Redesigning a helical minibinder for a PBP family phospholipid-binding protein

The starting design was a 65-residue minibinder that laid two helices across the loops and strands of its target, a phospholipid-binding protein of the PBP family. All structures and binding outcomes here were predicted from models of the complex, and none was measured.

Starting design: MSEEAKKNFELMLKMFKPAMERRGGKLDEETREIYMKMMLVFFEQNGGDDEELKEEFMKLLEKLK

Target: MKVVALILTLLLTLYSSTKEHAMQLLSPAFENGKLIPVKYTCDGEDISIPLIFQNVPSEAKSIAIIMDDPDAPMGVFVHWVIYDIPTNLQGLPEGVPNYPELEYGIKQGRNDFGKIGYGGPCPPNGAHRYFIKAYALSKVLGVQPGLTKQELLELIKPYIIDEAVLMGIYER

In silico complex, binder last:
């Protein structure tokens, strides 16, 4: 076997392996980069967005999610913090109740409305981008509810094994 | 579908119930379609559907109509 053929084979194997393990975050309600339906916003029912997790690493023990708006006038505005999500759920339904603790050990944190759980897009002017970021973690955190985005990120940093982003747009 | 996949499906259903009950136990057509899409994706990720579990899920959605 020529050395060049061996190197190409190794490169193709590595490329294929990496591509097959990329986690994805989707919503059945809108496509990435598209408008968030009014149902999930302050102009509608103001309930959480339904989410689907794909290609979650088999080593992952939990998922954490943060939704925020970097386009807000006073800096990044946090809409949703939720963590200790079991990986075998494979998604979240819409309208997750705004309780500090949910079934199966799921916890919700404090958003920048000053409340626990989800608060929908409510941009004061113009179109804003809303980023929903999922983190696959190598452990279950097992901490109390009520973490802020900053507290959660500092806690999970050593345990992140994959990430995925879903972005939606909303304009009033 | 595998025994593990059936257990995961039951877990997913139990997550849906509190969300449905928050809405007063009634779901409009758009919301039922969202839950249907999520069920279909779940079956796809778990190696295909199970007709008995699919019917059980459909009955749950109909009860909340």
């Amino acid at each position: 076997m020529k050395v060049v053929a061996l190197i190409l084979t190794l490169l193709l194997t590595l490329y294929s392996s990496t591509k097959e393990h990329a986690m994805q975050l989707l919503s059945p309600a809108f496509e990435n980069g598209k408008l968030i339906p009014v149902k999930y916003t302050c102009d509608g029912e103001d309930i959480s967005i339904p989410l689907i997790f794909q290609n979650v690493p088999s080593e992952a023990k939990s998922i954490a999610i943060i939704m925020d708006d970097p386009d807000a006038p006073m800096g990044v505005f946090v809409h949703w913090v939720i963590y200790d999500i079991p990986t075998n759920l494979q998604g979240l339904p819409e309208g997750v109740p705004n309780y500090p603790e949910l079934e199966y050990g799921i916890k919700q944190g404090r958003n920048d409305f000053g409340k626990i759980g989800y608060g929908g897009p409510c941009p004061p002017n113009g179109a804003h981008r809303y980023f929903i970021k999922a983190y696959a973690l190598s452990k279950v955190l097992g901490v109390q509810p009520g973490l802020t985005k900053q507290e959660l990120l500092e806690l999970i940093k050593p345990y992140i094994i994959d990430e995925a982003v879903l972005m939606g747009i909303y304009e009033r | 579908m595998s025994e593990e996949a059936k257990k995961n499906f039951e877990l997913m259903l139990k997550m849906f119930k509190p969300a449905m009950e928050r809405r007063g136990g009634k779901l409009d057509e758009e919301t039922r379609e969202i839950y249907m899409k999520m069920m279909l994706v779940f079956f796809e990720q778990n190696g295909g559907d199970d007709e008995e579990l699919k019917e059980e899920f459909m009955k749950l959605l109909e009860k909340l109509k």

On the binder's first helix, L11 and M15 rested against target L89 and Y104, F16 met target P93, and R23 formed salt bridges with target E45 and E94. On the second, I34 and M38 covered a patch around target P28, P50 and I52. Each candidate carried replacements in the binder and was compared with the reference, the best design at that point.

1. Replacing L with M at position 11, on the first helix, was predicted to improve binding. The leucine had touched target N88, L89 and Y104; the methionine traded L89 for P86, while binder M15 picked up target E103. A flexible, unbranched chain may have followed this loop surface more closely. This candidate became the reference.

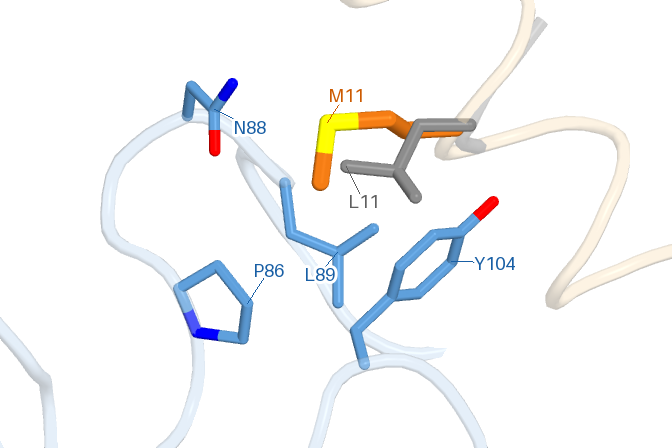
L to M at position 11, with the old side chain in gray, the new one in orange and target P86, N88, L89 and Y104 in blue. Each close-up shows one of several predicted models, with close polar atoms joined by dashes; the text counts only contacts that most of the models share.

2. The next candidate combined F to L at position 16 with I to L at position 34, and the calculation disfavored it. Binder L16 kept target P93 but no longer reached L92, while binder L34 added target A29 to P28 and P50. Binder M38 also lost target I52. Both replacements preserved hydrophobic character, so shape probably mattered at one site or both. Neither was kept.

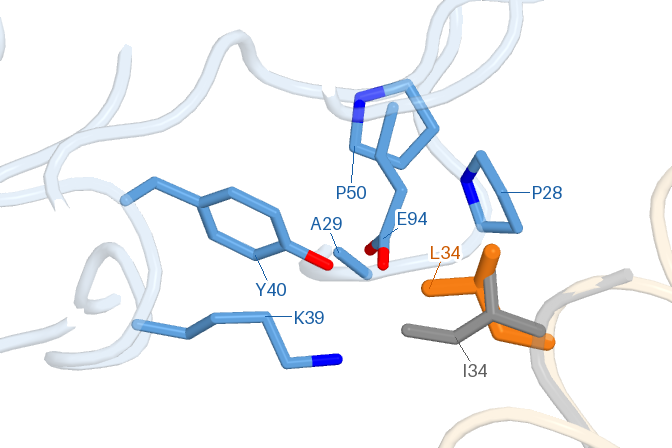
I to L at position 34, beside target P28, A29 and P50.

3. With Q to W at position 45, the design was predicted to bind far more weakly and was dropped. The glutamine, late in the second helix, had only grazed target F53, Q54 and Q90. The bulky ring may have been hard to accommodate there, but this candidate could not be placed reliably on the target, leaving the cause uncertain.

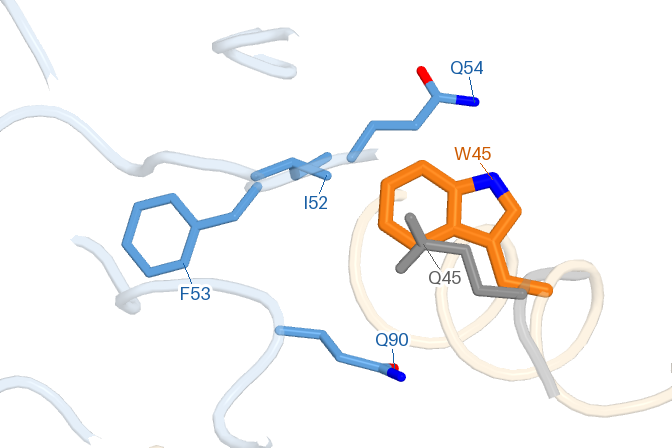
Q to W at position 45, near target I52, F53, Q54 and Q90.

4. Together, N to S at position 8, M to Q at position 12 and R to H at position 22 left predicted binding about the same. Along the first helix, S8 hydrogen-bonded to the backbone of target N88, a residue the asparagine had also engaged, and H22 leaned on target P97 as the arginine had. Binder Q12 exchanged a faint touch on target L89 for backbone hydrogen bonds to Q90 and G91. Losses elsewhere, including the bond from binder N46 to target Q90, may have offset this. The reference stood.

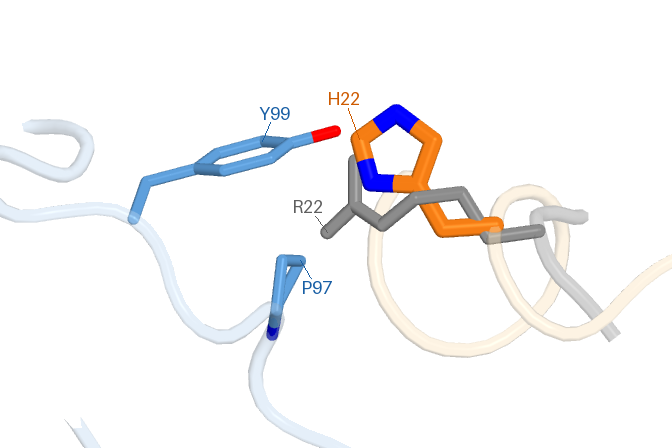
R to H at position 22, with target P97 and Y99.

5. N to S at position 8 and R to H at position 22 returned with T to S at position 31, and this candidate was predicted to bind more tightly. Binder S8 and H22 behaved as before. On the second helix, S31 kept the threonine's hydrogen bond to target K39 and added one to E94, whose backbone also bonded to binder Y35. The smaller serine may have oriented its hydroxyl more freely, though it was never tested alone. All three replacements were carried forward.

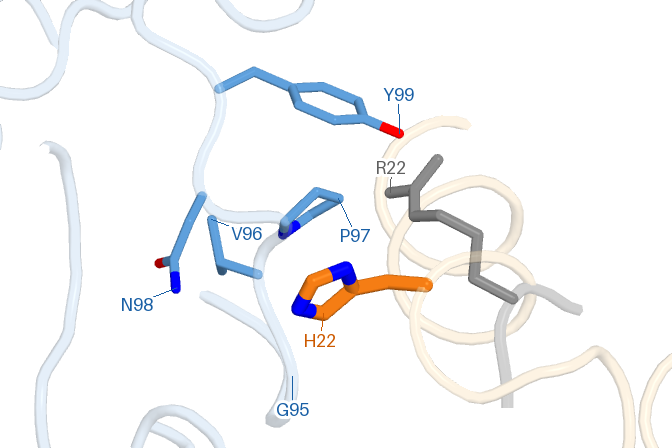
R to H at position 22, against the target loop from G95 to Y99.

6. A candidate with M to Q at position 12, V to A at position 41 and K to R at position 65 was favored by the calculation and became the reference. Binder Q12 swapped nonpolar contact with target L89 for a hydrogen bond to the G91 backbone. Binder A41 still touched target I52 and perhaps made room for binder M38, which gained target L51, I52 and G91 while losing P93. The binder's terminal residue made no lasting contact in either form. No single replacement could be credited.

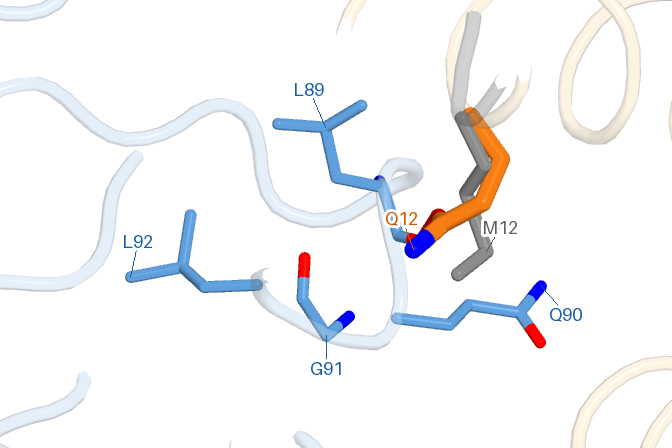
M to Q at position 12, alongside target L89, Q90, G91 and L92.

7. Changing F to A at position 43 was predicted to impair binding, so the phenylalanine stayed. Neither side chain held onto the target from this second-helix site, yet contacts shifted elsewhere, with binder M38 leaving target L51 and G91 for P50. The ring may have supported the binder's own fold, but the interface contacts did not explain the result.

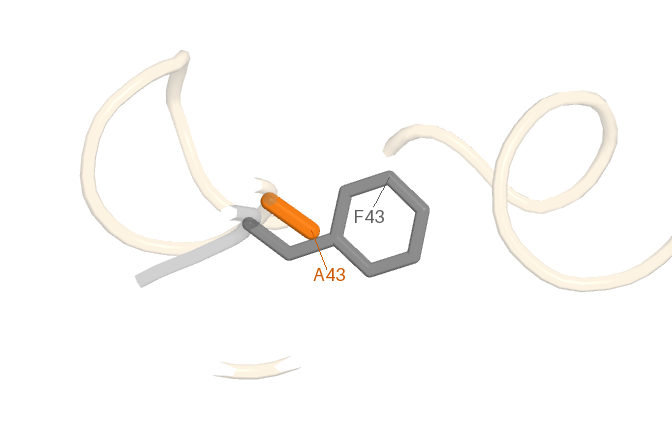
F to A at position 43, with no target residue close enough to be drawn.

8. P to A at position 18 and M to A at position 20 gave tighter predicted binding, and both entered the reference. Before and after, position 18 only brushed target P97 and position 20 had no steady partner. Binder Q12 settled more fully against target L89, Q90 and G91, while binder Y35 drew back from target P93 and E94. Alanine suits a helix much better than proline, so a more regular first helix was a plausible reason, although the replacements were not separated.

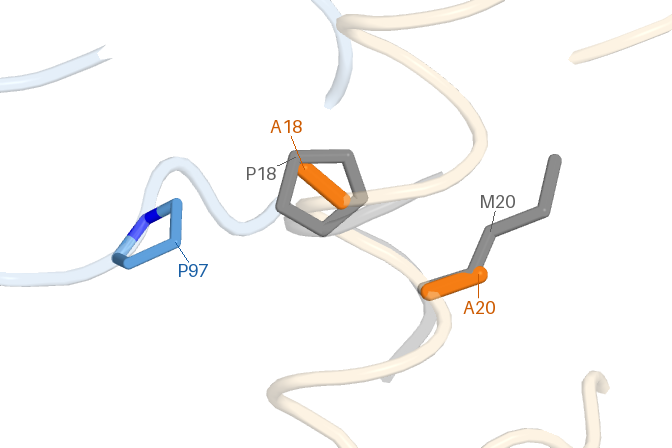
P to A at position 18 and M to A at position 20, with target P97.

9. Replacing Q with T at position 12 made little difference to the prediction. The shorter threonine kept the hydrogen bond to the backbone of target Q90 but gave up L89 and G91. New contacts elsewhere, such as binder F16 with target L92, may have compensated. The reference retained glutamine.

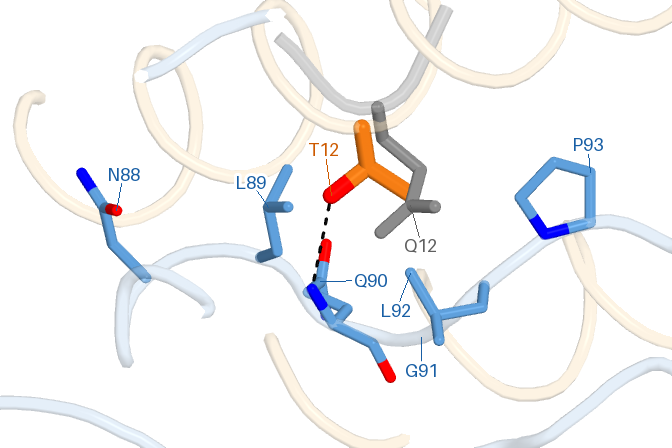
Q to T at position 12, beside the target loop from N88 to P93.

10. The combination of F to S at position 16, H to E at position 22 and I to W at position 34 was strongly disfavored by the calculation and discarded. In the reference, these binder positions had met target P93, the P97 and Y99 pair, and the patch around P28, respectively. The candidate had no dependable bound arrangement, so its contacts could not be read. Lost ring contacts and crowding by tryptophan were both possible causes.

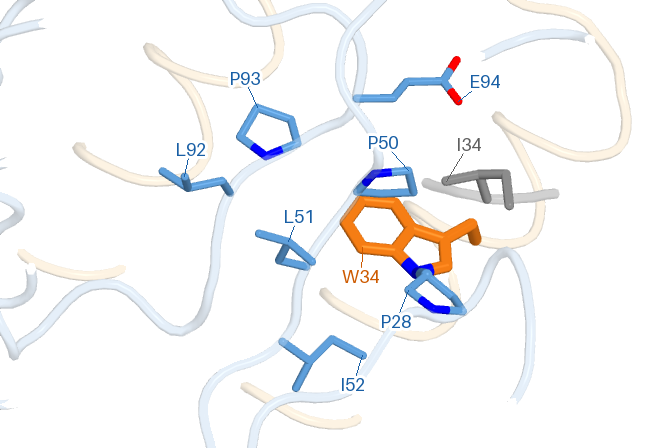
I to W at position 34, near target P28, P50, I52 and E94.

11. A to R at position 19, R to W at position 23 and Y to H at position 35 were together predicted to impair binding greatly. Binder position 19 left target P93 for a salt bridge with E94, and binder H35 sat closer to both than the tyrosine had. Binder W23 touched target I47 and G95 but lacked the arginine's salt bridges to E45 and E94, and binder Q12 lost its bonds to the target backbone. The gains apparently fell short of the losses, and none of the replacements was adopted.

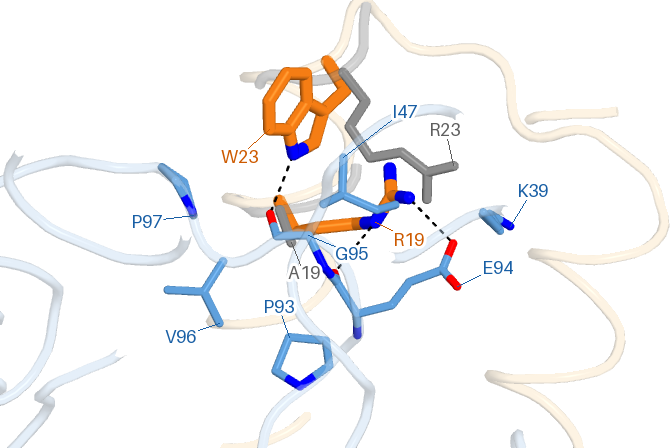
R to W at position 23 and A to R at position 19, with target I47, P93, E94 and G95.

12. Predicted binding was essentially unchanged by M to K at position 36. Neither residue engaged the target from this spot on the second helix, which probably explained why a charge was tolerated. Binder I34 lost its contact with target E94, and the reference stayed as it was.

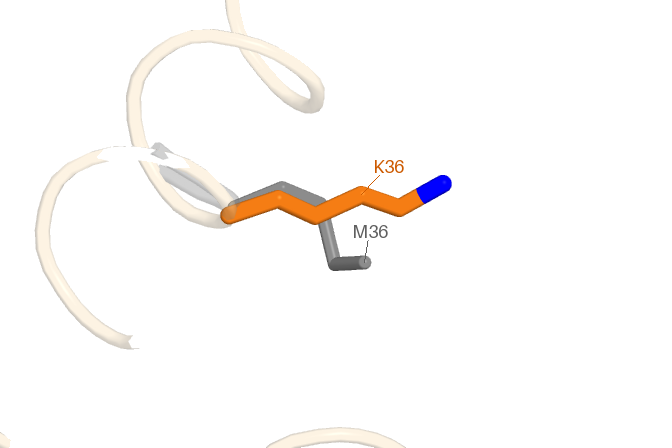
M to K at position 36, with no target residue near enough to appear.

13. With A to M at position 18, I to R at position 34 and F to L at position 42, the candidate was predicted to bind much more weakly. Binder M18 reached target P97 and L102, and binder L42 kept target Q90. However, binder R34 held only target P28 and A29, losing P50 and E94, while binder F16 and M38 both came away from target P93. A charge on a nonpolar patch was one plausible cost, though it was not isolated. The candidate was set aside.

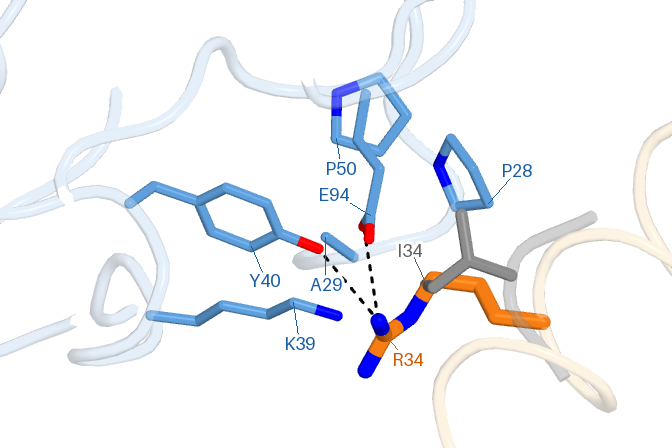
I to R at position 34, with target P28, A29, P50 and E94.

14. Y to A at position 35, M to K at position 36 and G to P at position 48 were, as a set, neither favored nor disfavored by the calculation. The tyrosine had only skimmed target P93 and E94, and none of the new residues, including the proline in a binder loop, made lasting contact. These positions seemed to contribute little directly. The reference was retained.

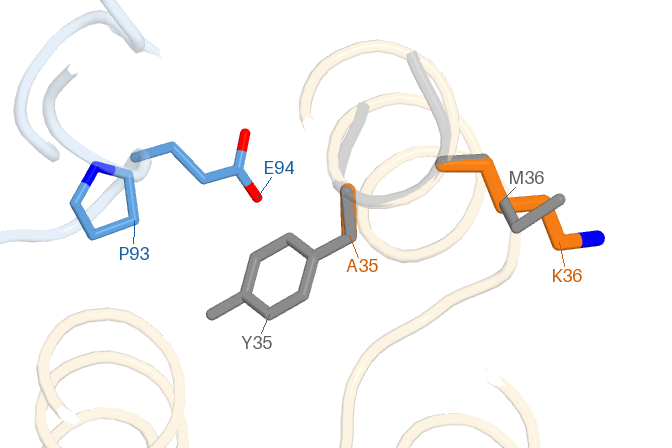
Y to A at position 35 and M to K at position 36, with target P93 and E94.

15. Pairing M to H at position 11 with H to I at position 22 weakened predicted binding sharply, and neither was kept. Binder H11 hydrogen-bonded to target N88 but lost the methionine's contacts with P86 and L89. Binder I22 still lay against target P97 and Y99 but could not hydrogen-bond to the tyrosine. Either mismatch could have mattered: a polar ring on a nonpolar surface, or a hydrocarbon facing a hydroxyl.

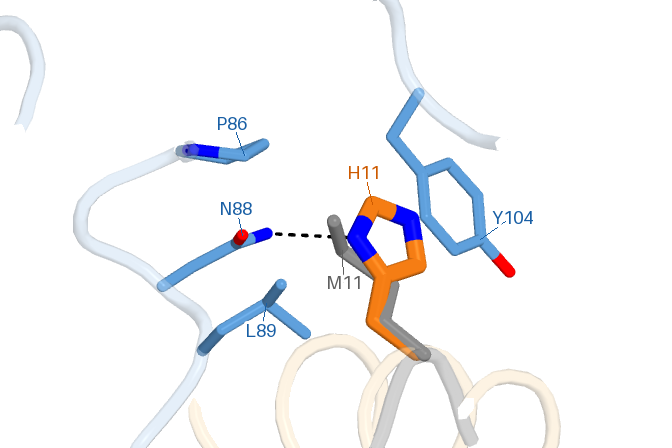
M to H at position 11, among target P86, N88, L89 and Y104.

16. A candidate carrying M to F at position 11, K to N at position 14 and F to L at position 42 was heavily disfavored by the calculation. Binder F11 missed target P86, and binder N14 offered a hydrogen bond to target Y104 in place of the lysine's salt bridge with E103. Binder L42 still met target Q90. The lost contacts suggested a cause, though the smaller leucine could also have contributed. The reference was unchanged.

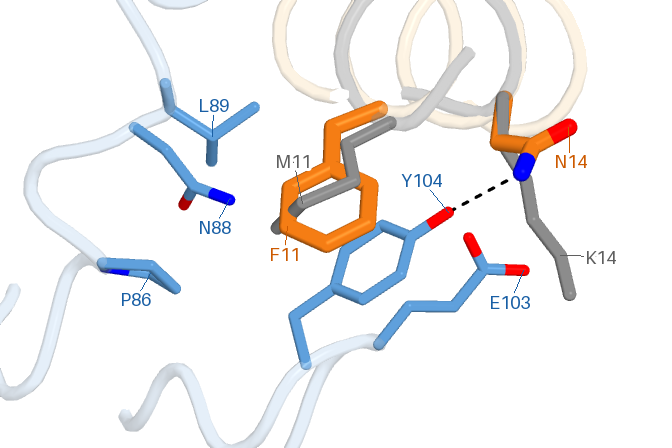
M to F at position 11 and K to N at position 14, with target P86, L89, E103 and Y104.

The best design overall was candidate 8, which was predicted to bind far more tightly than the start. It had accumulated S8, M11, Q12, A18, A20, H22, S31, A41 and R65.

Final design: MSEEAKKSFEMQLKMFKAAAEHRGGKLDEESREIYMKMMLAFFEQNGGDDEELKEEFMKLLEKLR

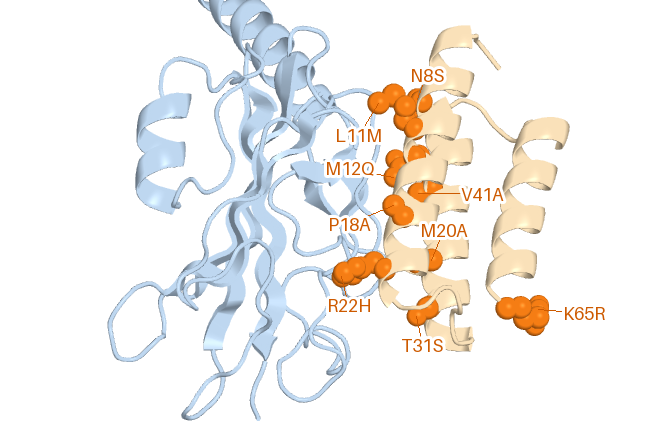
The final complex, with the target in pale blue, the binder in pale orange and side chains that differ from the start as orange spheres.

Against this target, the predictions favored closely fitting nonpolar side chains on both binder helices. On the first, flexible M11 and M15 covered target L89 and Y104, with M11 reaching P86, while F16 and a small A19 met target P93. On the second, I34, M38 and A41 covered the surface around target P28, P50 and I52. Only methionine at position 11 showed a predicted gain on its own.

Around that core, the favored design used polar side chains with specific partners. Binder S8 and Q12 bonded to the target's loop backbone, with threonine also tolerated at position 12. Binder H22 bonded to target Y99, and binder S31 to target K39 and E94. Positive charges at binder positions 14 and 23 paired with target E103, and with E45 and E94. Alanines at binder positions 18 and 20 were favored together, and positions 35, 36 and 48 tolerated the replacements tried.

The predictions argued against tryptophan at binder position 45 and against trimming F43 to alanine, even though it lay outside the interface. Less certainly, because the evidence came from combined replacements, they also argued against exchanging binder F16, I34 or F42, putting a ring at position 11, or giving up the polar pairings at positions 14, 22 and 23.